Substitutions in a minibinder against N-acetylhexosamine 1-kinase

Target, N-acetylhexosamine 1-kinase from Erysipelothrix: METIPQFHDTPARYLAFHRAILQNVATRKEQVSREIDFVLAREDFSHTLMDLQAAGELPLRVTHNDTKINNVLFDEKTNKALCVIDLDTVMPGLSVNDFGDAIRFGASTATEDERDLSNVHFDLELYKTYVKGYLSTCGQSLTKTEKAMLPTGAKMMTLECGMRFLADHLAGDVYFHISREGQNLDRARTQFRLVEEMEKSWGQMHIVVEQTH

Starting binder: QRIRLVRTFETRRRRVRFAVELDDDDAARILEVLAGFVFHLGFYAGILNAFEERFDRRGDRRANFRRAYRFVEDRLDSAERRYRRFVRRLRRRR

A model of the two together, with the target as the first chain:
Amino acid sequence: METIPQFHDTPARYLAFHRAILQNVATRKEQVSREIDFVLAREDFSHTLMDLQAAGELPLRVTHNDTKINNVLFDEKTNKALCVIDLDTVMPGLSVNDFGDAIRFGASTATEDERDLSNVHFDLELYKTYVKGYLSTCGQSLTKTEKAMLPTGAKMMTLECGMRFLADHLAGDVYFHISREGQNLDRARTQFRLVEEMEKSWGQMHIVVEQTH
Amino acid sequence: QRIRLVRTFETRRRRVRFAVELDDDDAARILEVLAGFVFHLGFYAGILNAFEERFDRRGDRRANFRRAYRFVEDRLDSAERRYRRFVRRLRRRR
């Protein structure tokens, strides 16, 4: 099977993000300086999973990357033909990225584009439920390092998603579909809020994984 | 080479059955792809089972928990449909 590049290369997303800031195509940079600072402050963290993978401590596994599959499925007329026939859409990837994307969406108390950030919380009880379910079927197949990196996967995928929304806001809303002005910025802010809350709950996120059988 | 892969994932509300038999020279390559589907289906089914257990034991009726359950249910349905399409296309390719 021919190896396909990973979708969730967070360091590569930072390179694209720096370019989006420099280009400032939509002249929006000054209105989002706090959000930019939030992302840049976490750039060292963005290397964590890829560094472990490069060191041989996180295996690549044959998975369906939901982000790539979603990109193929956005064209409903062609999705059925492309999705079923093309064996090249199956990609090696990190198991913690699949977990993390599910947590990013599922453990939030609000929708992705919520405008009132006081409604946006990371629900630790939802997180516990996800961890229990994930480990109940996948746990025997995961290495010790993979289990230890589940909280990191959750934070990494949430940060990456917020950064991509912010980069598109800076670029003029050209990559993600919007239905209203500022929707990509609202999406970015909800993700950054979730990252903040994961950081506040960091110890508990690890304890949950350690204590789940 | 003949390879049979059968897996059943059950929750209290659903049963998802994955079953493929391969007799093709490409079996090893195709088996790696199918193992990925089985892993993904098990992933979502395990999470649904954990939510259903929480609902039954704790009576948890919070709206965000029910929303999370429906989200994972939609993901399982989507994964199952992709798996079924892949298997149909695989059989026609022969």

None of these binders was made or assayed; all structures and binding effects are predictions.

1. A50Q lengthened a helix 1 residue that lay against the target's K132. The modelled interface deteriorated, and the starting design remained the template. The variant could not be placed reliably on the target, perhaps because glutamine needs more room than this site offers.

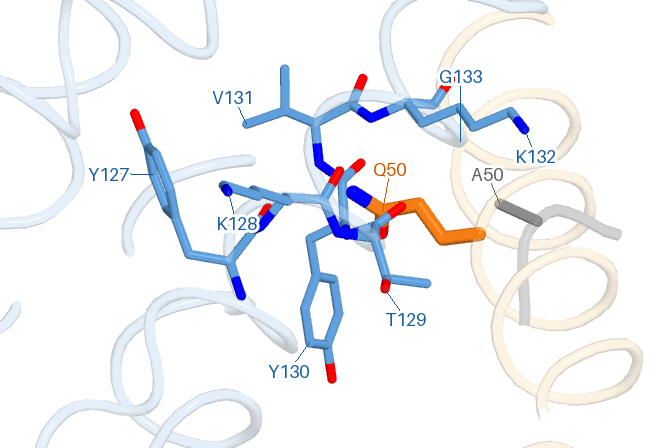
A50Q laid onto the earlier pose near target T129, K132 and G133, with the old side chain gray, the new one orange and target residues blue. Each close-up shows one of several predicted models, with close polar atoms joined by dashes; only those that persist from model to model count as bonds in the text.

2. G36S/F43R/R54K altered helix 1. G36 had no steady partner, F43 rested on target D98 and Y134, and R54 formed a salt bridge with target E125. The modelled interface deteriorated sharply, leaving no dependable pose. Burying a charge in place of an aromatic ring was a plausible cause, though F43R was not isolated.

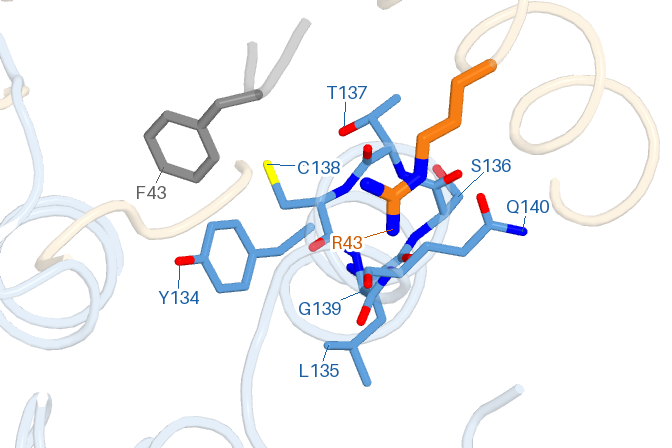
F43R laid onto the earlier pose, near target Y134, T137 and C138.

3. F51S removed a helix 1 ring that sat among target L126, T129 and Y130. A large deterioration of the modelled interface followed, and the binding position became uncertain. Small, polar serine probably left this largely hydrophobic patch uncovered.

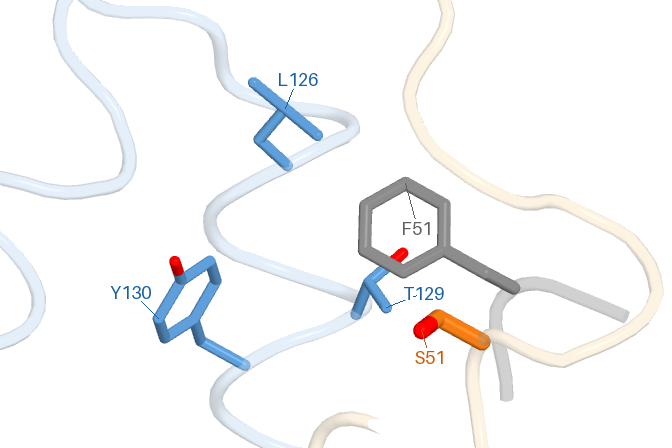
F51S beside target L126, T129 and Y130.

4. I47V/F65A trimmed I47 in helix 1, which touched target Y130 and G133, and F65 in helix 2, which touched target E125 and L126. The modelled interface improved, and this variant became the template. In a shifted pose, V47 also reached Y134, while A65 kept L126. Binder F39 gained target L142, R54 packed against E125, and R62 formed a salt bridge with target D123. Less bulk may have let the helices settle closer, but neither substitution could be credited alone.

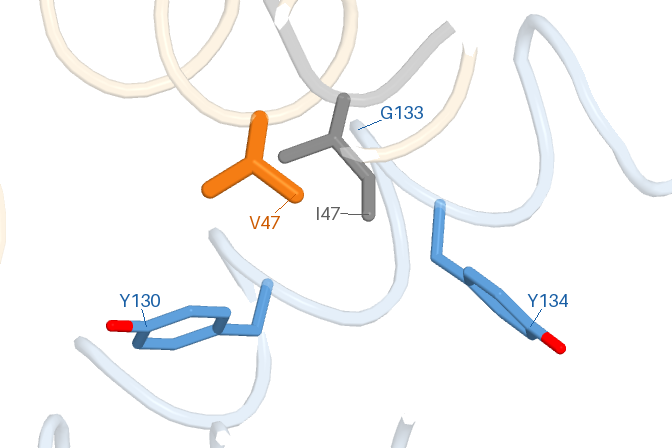
I47V with target Y130, G133 and Y134.

5. R54K was tried by itself, replacing the helix 1 arginine that paired with target E125 and lay along L126 and T129. The modelled interface deteriorated. K54 only grazed E125 and T129, and binder A65 lost L126 as the pose moved. Positive charge was apparently insufficient without arginine's reach and broad guanidinium group.

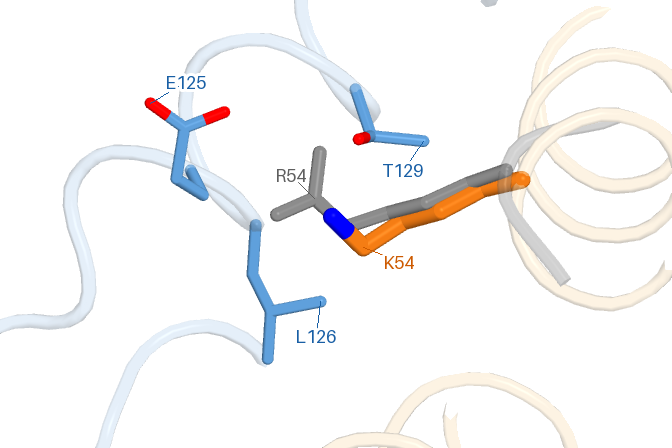
R54K with target E125, L126 and T129.

6. R82D reversed the charge of a helix 2 residue that brushed target H64. The modelled interface improved, and D82 was carried forward. The aspartate hydrogen-bonded to H64 and contacted target I69, while a shift brought binder L90 and R93 onto target F74. A short hydrogen-bond acceptor probably suited the histidine better than a long cation did.

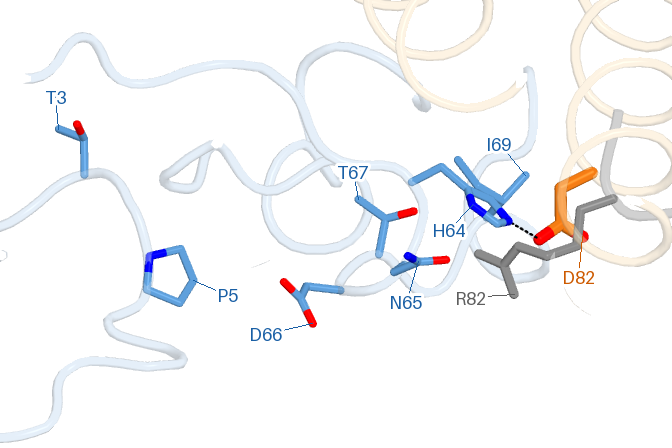
R82D near target H64 and I69.

7. E32K/R54L/A65R replaced helix 1 residues E32, which skimmed target V62, and R54, the partner of target E125, along with helix 2 residue A65, which touched target L126. The modelled interface deteriorated greatly, and no reliable pose emerged. Leucine cannot form the salt bridge, and arginine may have crowded position 65, but the effects were not separated.

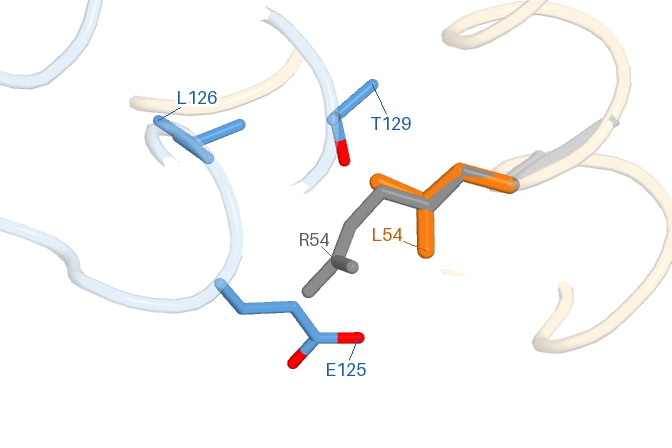
R54L beside target E125, L126 and T129.

8. S78R put a long, charged side chain on helix 2, where serine had only faint contact with target H64. The modelled interface deteriorated. R78 found no steady partner, and in the altered pose binder R93 left target N79. The added bulk may have disturbed the fit while offering nothing in return.

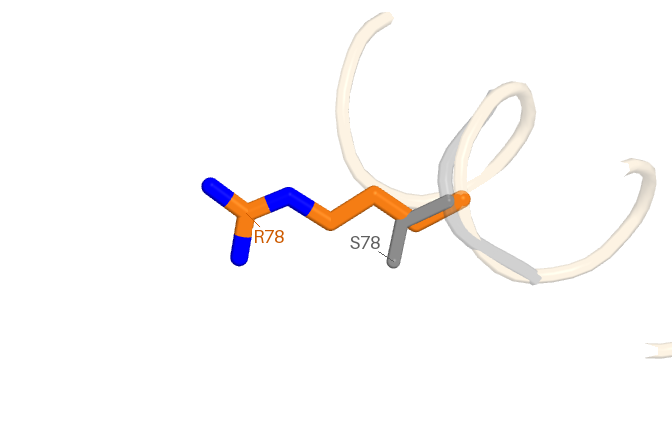
S78R, with the old binder laid onto the new pose and no target residue close enough to draw.

9. F18I changed a strand 2 residue with no steady target contact. Here the modelled interface deteriorated. I18 likewise had no partner, yet the pose moved and binder R93 lost target F74. Its contacts did not explain this; an effect through the binder's own fold was possible.

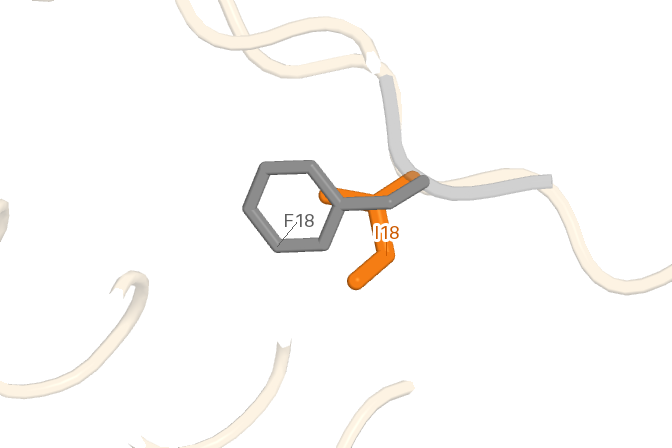
F18I, with no target residue close enough to draw.

10. F39V/H40N/S78H involved both helices. In helix 1, F39 rested on target Y134, C138 and L142, while H40 lay against target T63 and hydrogen-bonded to D98 and the H64 backbone. S78 in helix 2 grazed H64. The modelled interface deteriorated. V39 scarcely reached Y134 and C138, N40 kept only a trace of contact with D98, and H78 had no steady partner. The pose shifted, parting binder R93 from target N79. The shorter residues at 39 and 40 likely gave up both packing and hydrogen bonds, though their shares were unknown.

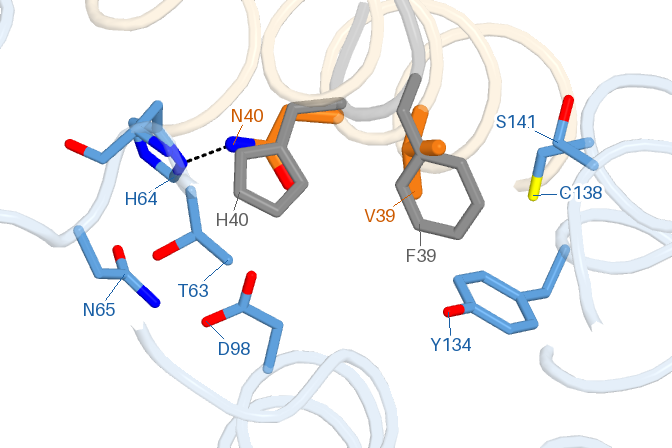
H40N and F39V near target T63, H64, D98, Y134 and C138.

11. A27S/F51L/F71A changed a loop residue without steady contacts, the helix 1 ring on target L126, T129 and Y130, and a helix 2 ring on target A102 and F105. The modelled interface improved, making this the template. S27 stayed unengaged, L51 kept T129 and Y130, and A71 kept F105. Binder R75 gained A102, although R54 no longer packed on E125 and R93 lost target N79. Unlike serine, leucine presumably preserved hydrophobic cover at 51, and A71 may have made room for R75. No substitution was tested alone.

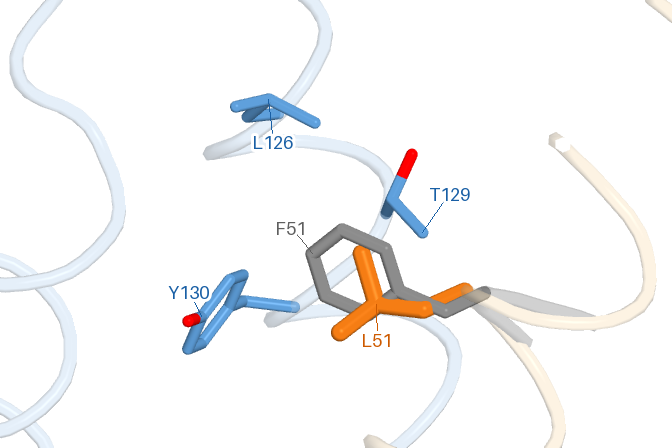
F51L with target L126, T129 and Y130.

12. Y44K replaced a helix 1 tyrosine that just reached target H64. The modelled interface deteriorated markedly. K44 had no steady partner, and the binder moved. Its V33 and D82 gained packing on target V90 and H64, respectively, but V47 lost Y134, L51 lost Y130 and R75 lost A102. The tyrosine may have supported the arrangement of the helices despite its meagre target contact.

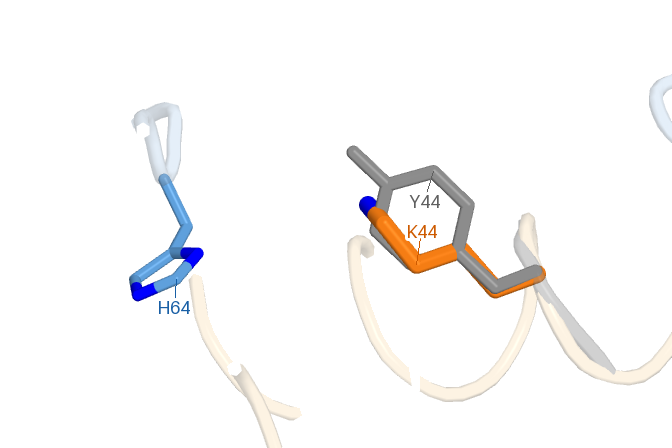
Y44K near target H64.

13. E32V/Y44T/R54N changed three helix 1 residues. E32 and Y44 brushed target V62 and H64, respectively, while R54 paired with target E125 and lay on T129. The deterioration of the modelled interface was large. V32 still grazed V62, T44 had no steady contact, and N54 only skimmed target L126 and T129. With the pose displaced, binder F39 lost Y134 and R75 lost A102. Losing the tyrosine and the salt bridge probably both mattered, as variants 12 and 5 suggested.

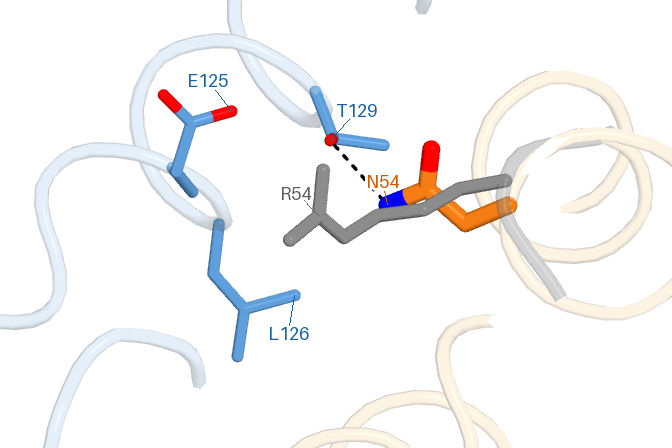
R54N with target E125, L126 and T129.

14. E32L made a helix 1 position hydrophobic where glutamate had lightly touched target V62. The modelled interface deteriorated. L32 did pack against target V62 and I69, but the pose shifted and binder R75 lost target A102. The local gain may have come at the expense of the fit along helix 2.

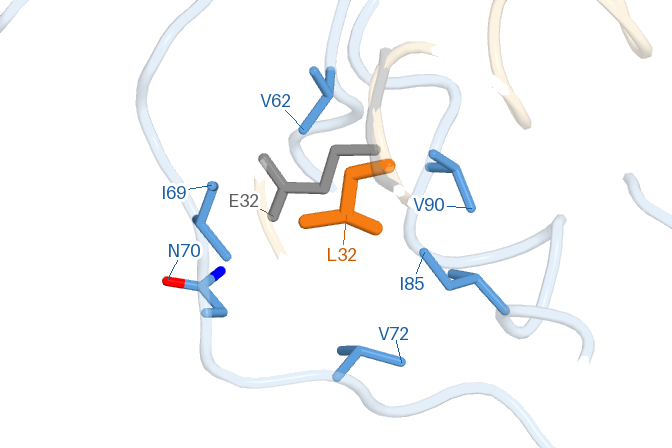
E32L near target V62 and I69, with the old binder laid onto the new pose.

15. F37L/A71L/R75P replaced F37 in helix 1, which had no steady target contact, and two helix 2 residues. A71 touched target F105, and R75 lay on target A102 while forming salt bridges with E2 and D101. The modelled interface deteriorated severely, with no trustworthy pose. Proline cannot make those bridges and tends to break helices, making it a likely contributor, though the leucines could also have played a part.

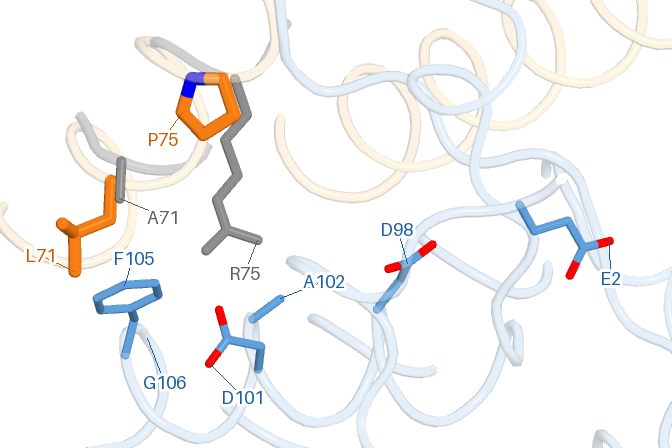
R75P and A71L near target E2, D101, A102 and F105.

16. S27V/A50Q/R85K changed loop residue S27 and helix 2 residue R85, neither in steady contact, and helix 1 residue A50, which rested on target T129. The modelled interface deteriorated substantially. V27 and K85 remained unengaged, while Q50 lay against target K132 and G133. The pose moved, and binder E53 lost its salt bridge to K132. Glutamine may have been too large here, consistent with variant 1, though the other substitutions could have contributed.

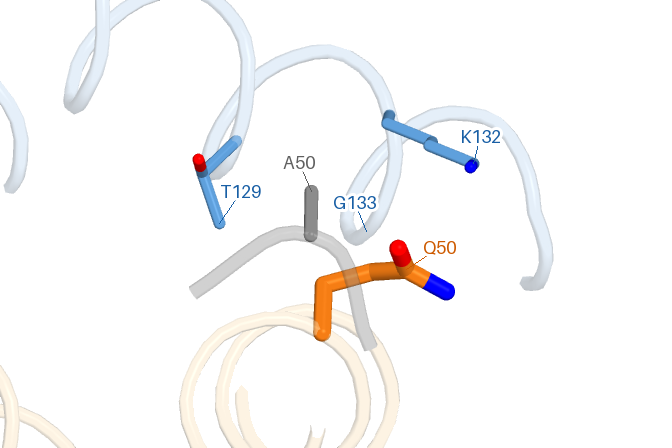
A50Q with target T129, K132 and G133.

Variant 11 was the best design overall, carrying A27S/I47V/F51L/F65A/F71A/R82D. Its modelled interface was greatly improved over the start and was predicted with confidence.

Final binder: QRIRLVRTFETRRRRVRFAVELDDDDSARILEVLAGFVFHLGFYAGVLNALEERFDRRGDRRANARRAYRAVEDRLDSAERDYRRFVRRLRRRR

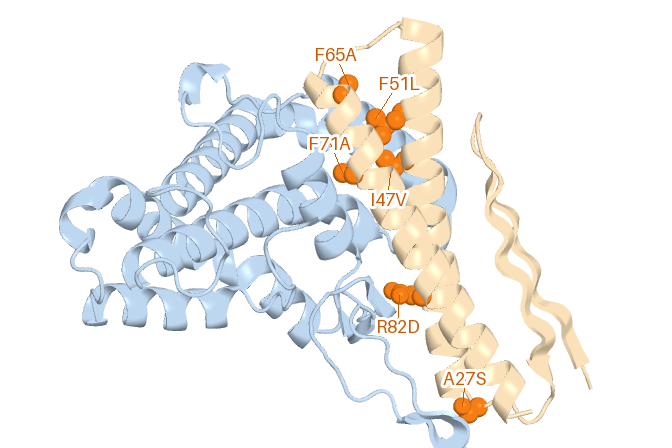
The final complex, with the target pale blue, the binder pale orange and side chains that differ from the start shown as orange spheres.

For this target, the predictions favor a hydrophobic face on binder helix 1. Aromatic F39 and F43 covered the region around target Y134, while medium-sized aliphatic V47 and L51 met target Y130. Small side chains suited the neighbouring positions: A50 against target T129, and helix 2 residues A65 and A71 against target L126 and F105.

Around this core, the predictions favor specific polar partners. These were binder H40 for target D98 and the H64 backbone, arginine at 54 for E125, E53 for K132, R62 and N64 for D123, and R75 for E2 and D101. Aspartate was preferred to arginine at 82, although it was not among the final design's main contacts.

The predictions argue against serine at 51, glutamine at 50, lysine at 54, leucine at 32 and arginine at 78. Combined substitutions also cast doubt on shortening binder residues 39 and 40, placing a charge at 43 or putting proline at 75. Binder F18 and Y44 appeared worth keeping even though they made little or no contact with the target.